# Fitting a minibinder to a ribonuclease P protein

How do you grip a surface that is greasy in the middle and positively charged around the rim? That is the problem posed by the ribonuclease P protein component of Calycomorphotria hydatis, where lysines and arginines surround a sheet bearing hydrophobic side chains.

Here is the target: MRAGDQYLLIFGMPNGGEISRFGVSVSRKHGGAVKRNRLKRLLREAYRLEQHQVPVGWDFILIPKQDAGAKLADFRHSIKRCTNKLPRRLDANRSPAR

And here is our starting minibinder, 68 residues long: QSAAIERAAASTLLELYRQGFEATGRKELDFDELLEILKGTSKAPKFEEAFDIIFDMYVAGGLYDDDQ

Here is the predicted structure of the unmutated complex.
Amino acid sequence: MRAGDQYLLIFGMPNGGEISRFGVSVSRKHGGAVKRNRLKRLLREAYRLEQHQVPVGWDFILIPKQDAGAKLADFRHSIKRCTNKLPRRLDANRSPAR
Amino acid sequence: QSAAIERAAASTLLELYRQGFEATGRKELDFDELLEILKGTSKAPKFEEAFDIIFDMYVAGGLYDDDQ
């Protein structure tokens, strides 16, 4: 399942448990060490602040968009909005009958 | 067609992160931590390749920098 906006790309799937988990995929393709460490810290903090608003029992992969200028508040909004779309998209991701 | 390719790459990323969570008991991992867990196995290049596909389609691809 995929959701995203101008700041963040999220993949997710149910994990069969009651505890959600997340991966932060920030690689050398995103930039140098200072930039990567900032992106990791912002995403971890944004997720921590929104963790009670995300779907329960999911694994998420968070991938920041390059050079989008996201701040903490932007990532918080993206996490809340995009993660809550994933259960609906899971239903819609079956072959559409029409 | 690109949706099917993205889906396959995303499924690979999700599966490998799941294996990392189970191997460590942690609720959070980053790219470098997972790569270290997979180091020395055939899964490490699979992880990198799957991420490169997503990155190129999402960040560096024409969809992001489309000038049309």

Nobody has measured binding here; every structure and outcome is a computed prediction. A script picks swaps in the binder, and we compare each variant with the best design so far, the reference. Swaps carry forward only when their variant becomes the reference.

## The helices over the sheet

We begin with Y58->F and V59->E, under which predicted binding is about the same. In the binder's third helix, F58 keeps the tyrosine's contact with target L9 and adds L8, I63 and K65, while E59 hydrogen-bonds to the backbone of target Q66. Despite the extra contacts, the starting design remains our reference.

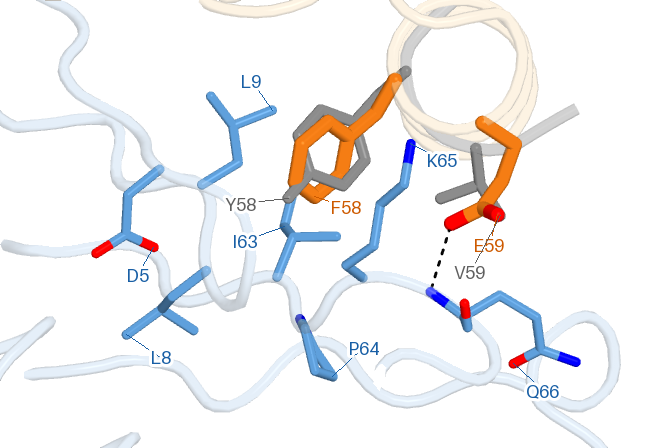
Y58->F and V59->E near target L9, K65 and Q66, with old side chains gray, new ones orange and target residues blue. Here and below, any dashes link polar atoms that lie close in one sampled model; the text follows the consensus of the predictions, so the two can differ.

Swapping in A10->S and Y58->F is predicted to make a stronger binder. Serine rests against target F11 as alanine did, and the ring at 58, without its hydroxyl, touches target R2 as well as L9. Phenylalanine may suit that leucine better, but neither swap is tested alone. Both carry forward into the new reference.

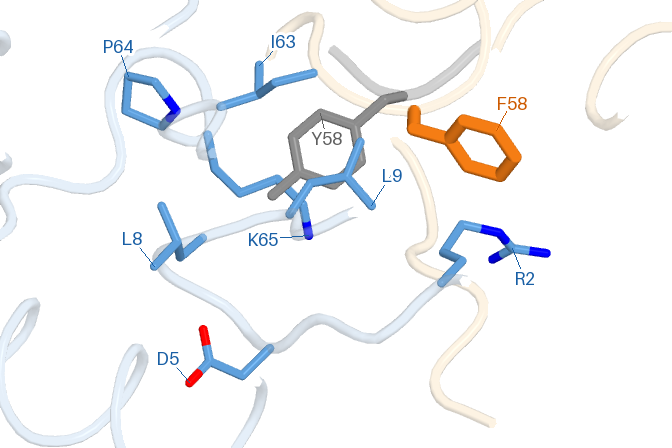
Y58->F beside target R2 and L9.

With R18->H and D66->E, modelled binding moves neither up nor down. Histidine hydrogen-bonds to target R21 and D59, which arginine only grazed, and E66 gains a salt bridge to target R2. Perhaps these bonds merely replace bonds to water.

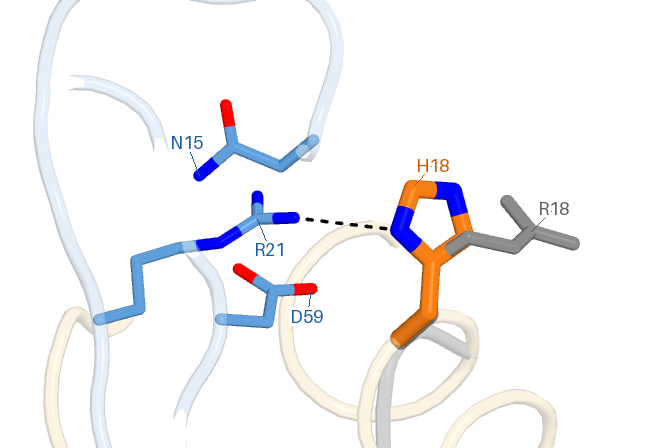
R18->H beside target R21 and D59.

Judged against the reference, L14->M with G62->M confers diminished predicted binding. M14 meets the same target residues as leucine, F11, G12, M13 and I61, while position 62 still has no lasting contact. Flexible methionine may cost more to hold still, or the binder's loop may miss glycine's freedom.

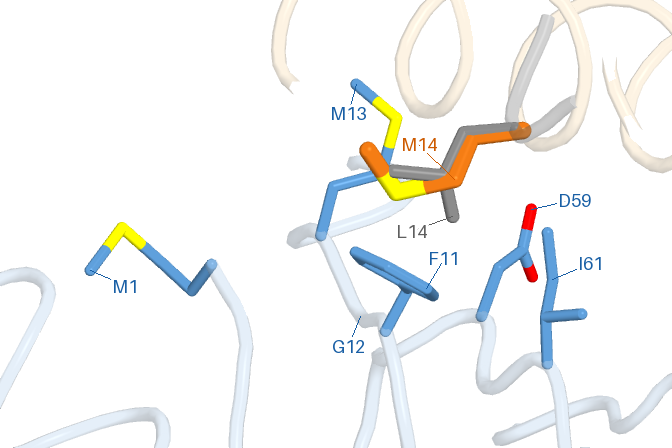
L14->M among target F11, M13 and I61.

Binding-wise, the variant with D52->N and V59->E is predicted to be essentially unchanged. Neutral N52 still lies against target K29, suggesting that the charge is dispensable here. E59 keeps hold of target Q66 but gives up valine's contacts with I63 and K65.

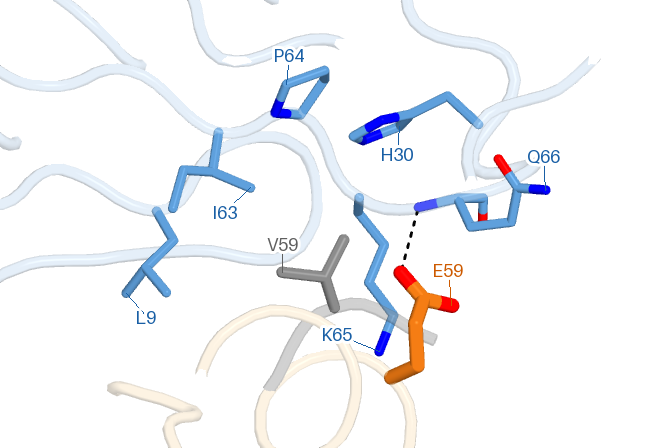
V59->E near target I63, K65 and Q66.

The binder with L14->M and F55->V is expected to underperform the reference. Methionine again keeps leucine's neighbors. F55 lay against target K29 and H30, whereas the smaller valine touches S27 and K29. Losing the ring against histidine could matter, though methionine may share the blame.

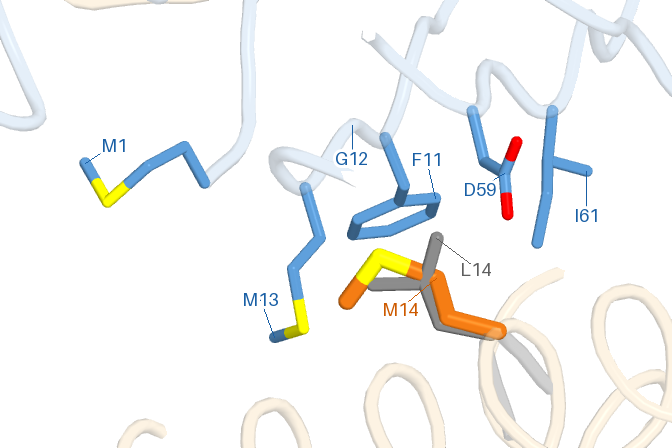
L14->M against target F11, G12, M13 and I61.

## Polar groups along the sheet

Under F21->Y and R26->Q, predicted binding is worse. Tyrosine keeps phenylalanine's contacts with target R21, F22 and D59, and adds hydrogen bonds to the backbone of F22 and G23. Position 26 only brushes target R21 either way. A hydroxyl must shed water to enter an interface, and its new bonds may not repay that cost.

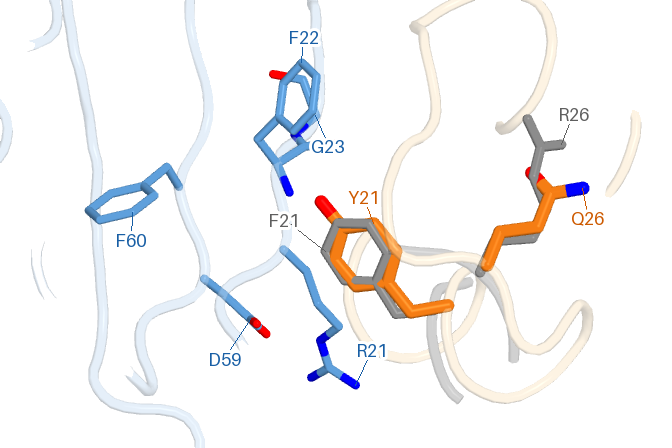
F21->Y and R26->Q near target R21, F22 and G23.

Swapping in F51->H and V59->E leaves an about equally good binder in the model. Histidine stays against target S25 and S27 and now hydrogen-bonds to them, perhaps offsetting the loss of phenylalanine's contact with I63. E59 again holds target Q66.

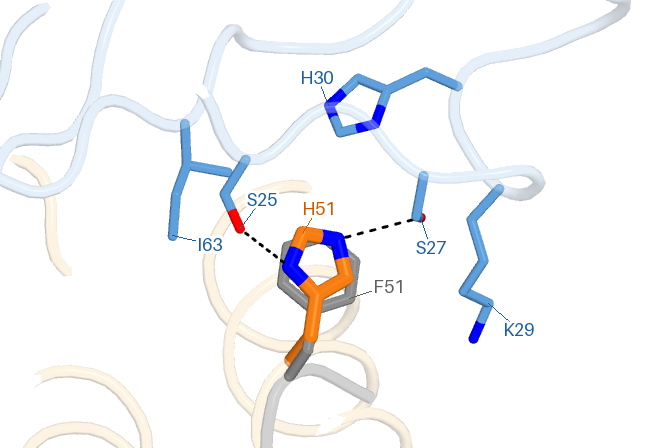
F51->H beside target S25, S27 and I63.

After L14->Q and E28->D, computed binding holds level. Glutamine covers much of leucine's patch and hydrogen-bonds to the backbone of target G12, so this position seems able to house a polar group. On the binder's strand, the shorter D28 keeps the salt bridge to target R44.

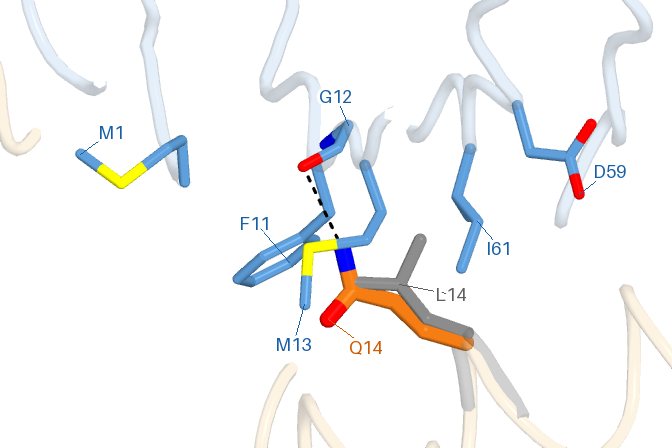
L14->Q among target F11, G12 and M13.

## The tail and the sheet's edge

Against the reference, E33->F with Q68->R confers no real change in predicted binding. E33 only skimmed target R44, as Q68 did K85, and neither replacement finds a steady partner.

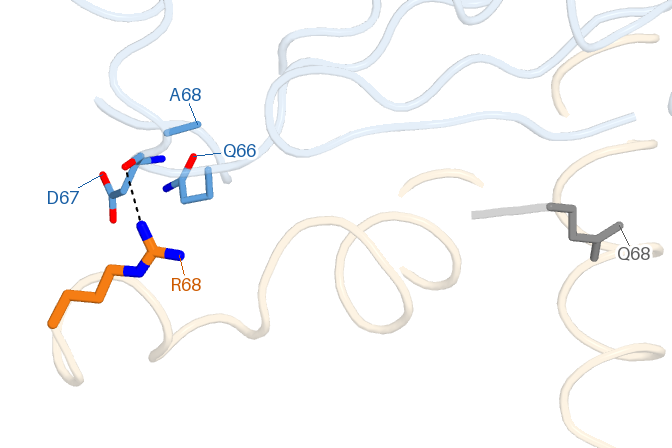
Q68->R with target Q66, D67 and A68, the old binder overlaid on the new pose.

The variant with F21->Y and G61->A has impaired predicted binding. Tyrosine again adds hydrogen bonds to the backbone of target F22 and G23, while position 61 has no settled contact before or after. Seeing this with a different companion swap makes the hydroxyl more suspect.

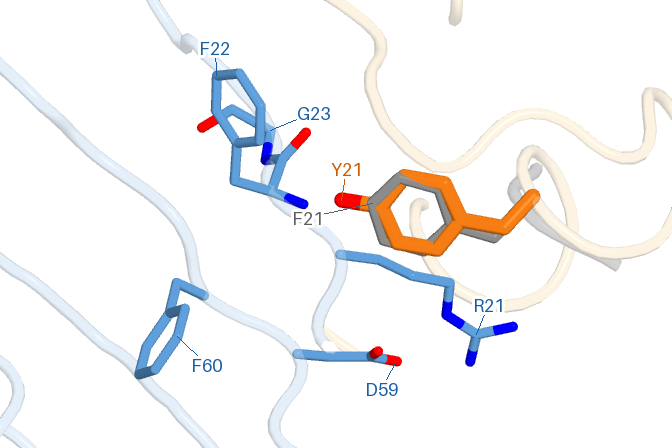
F21->Y beside target F22, G23 and D59.

The binder with D65->E and D67->W roughly matches the reference in the model. Position 65 stays at the fringe, while tryptophan trades a salt bridge with target R89 for contact with G4, D5 and K65. That may be an even exchange.

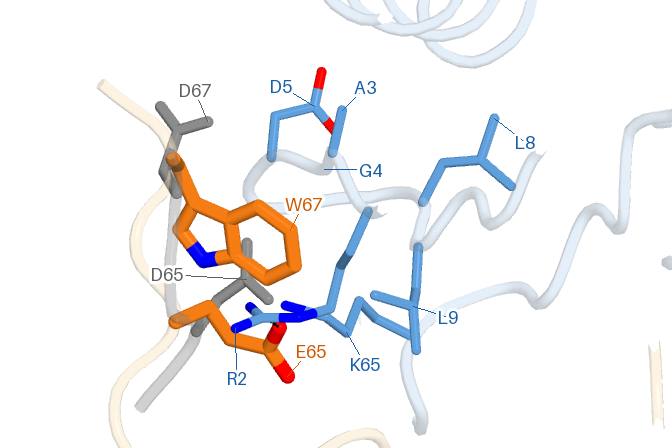
D65->E and D67->W near target R2, G4, D5 and K65.

## The paired strands and their neighbors

Under K27->I and D30->V, predicted binding is far worse. The model cannot place this binder with confidence, so we can reason only from the reference. There, K27 lies against target I19 and R21 and pairs its backbone with F22, while binder D30 forms salt bridges to target K40 and R44. Valine cannot replace that charge, a plausible cause, though either swap could contribute.

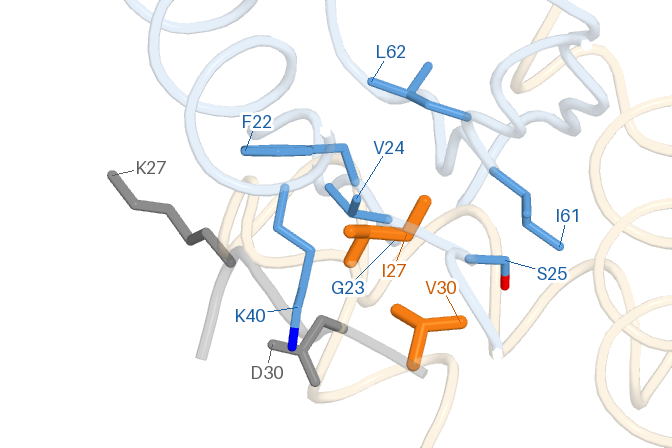
K27->I and D30->V near target F22, V24 and K40, with the variant overlaid on the earlier design's pose.

Swapping in L29->M and I54->Y is expected to leave a far weaker binder. M29 keeps the backbone hydrogen bonds to target F22 and V24, and Y54 adds target I63 to isoleucine's contact with F11. These contacts don't explain the drop; the new shapes might strain the binder's own packing.

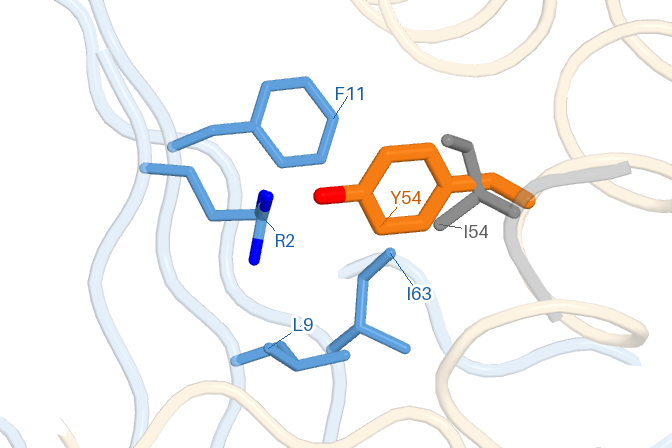
I54->Y beside target F11 and I63.

With F21->Y and D52->Q, modelled binding moves downward. Q52 adds a hydrogen bond to target K29, but binder D56 loses its salt bridge to that lysine. Tyrosine makes its familiar backbone bonds. It is common to three weaker predictions, which suggests that this site prefers a ring without the hydroxyl.

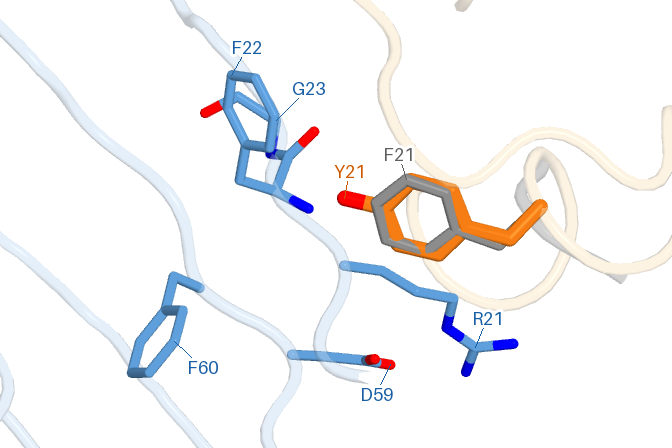
F21->Y against target R21, F22 and G23.

## The third helix and the basic rim

Judged against the reference, L13->F with F55->Y confers diminished predicted binding. Y55 keeps the ring's contacts and adds hydrogen bonds to target Q66 and the K29 backbone. Where L13 hardly reached the target, F13 presses on F11, I61 and I63, and binder L14 loses touch with target I61. The larger ring may crowd its neighbor, or the hydroxyl may be costly.

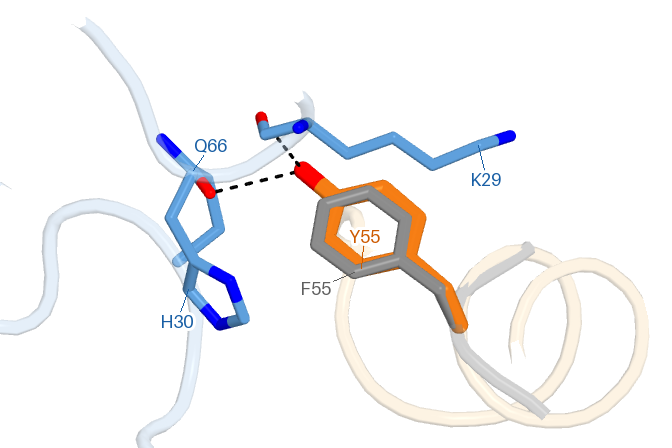
F55->Y beside target K29, H30 and Q66.

Binding-wise, the variant with S10->N and F55->R is predicted to be impaired. N10 still touches target F11. Arginine loses the ring's contact with target H30 and puts a positive charge beside K29, from which binder D52 and D56 disengage. Repulsion is a reasonable inference.

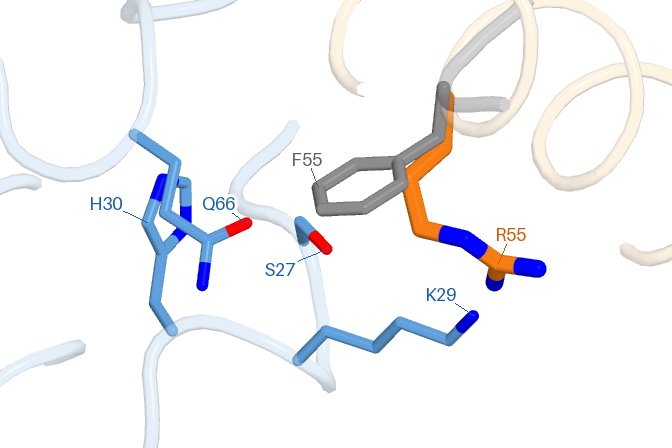
F55->R near target K29 and H30.

The binder with Q1->S and V59->E is predicted to outbind the reference, and both swaps are kept. Position 1 has no steady target contact in either form. E59 loses valine's contact with target I63 but stays against K65 and Q66, hydrogen-bonding to the latter's backbone. Binder F55 gains target Q66, and binder F58 trades target R2 for L8 and I63. An acid beside a lysine makes chemical sense, but earlier variants with E59 came out level, so we cannot credit it alone.

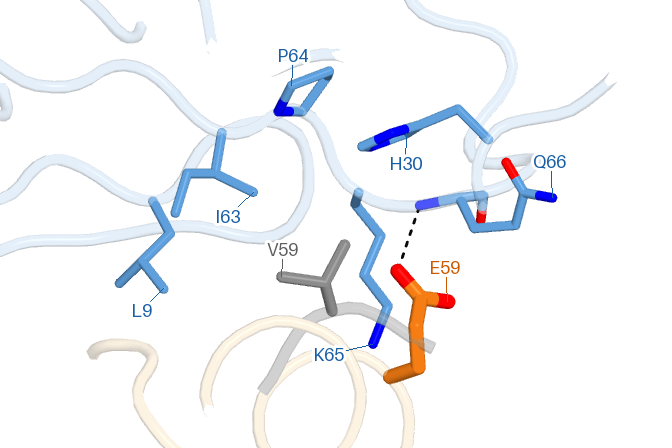
V59->E beside target I63, K65 and Q66.

## What this target wants

Our best design carries Q1->S, A10->S, Y58->F and V59->E. It is predicted to bind far better than the start, with a confidently modelled interface.

Here is its sequence: SSAAIERAASSTLLELYRQGFEATGRKELDFDELLEILKGTSKAPKFEEAFDIIFDMFEAGGLYDDDQ

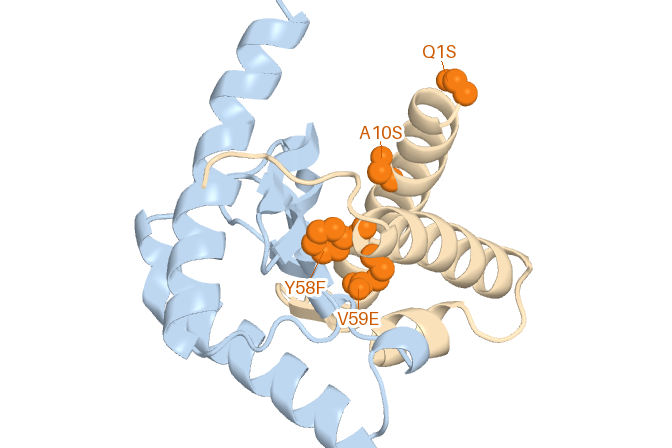
The final complex, with the target pale blue, the binder pale orange and side chains that differ from the start as orange spheres.

The predictions favor a binder whose backbone at K27, L29 and F31 pairs with target F22 and V24, with acids at 28, 30 and 32 facing target K40 and R44. Binder acids at 6, 22, 56, 65 and 67 answer other basic residues around the rim.

Over the sheet, they favor mostly nonpolar side chains: binder L14 and I54 against target F11, with a small residue at 10 alongside. Plain phenylalanine is favored at 21 against target R21 and F22, at 55 against K29 and H30, and at 58 against L8, L9 and I63. Polar replacements appear tolerated at 14 and 51, and glutamate fits at 59.

Remembering that every swap came with a companion, the predictions advise against tyrosine at 21, methionine at 14, and valine, tyrosine or arginine at 55. Above all, they favor leaving binder K27, L29, D30 and I54 alone, since the largest losses follow swaps there. And they give us no reason to assume that an extra hydrogen bond makes a better design.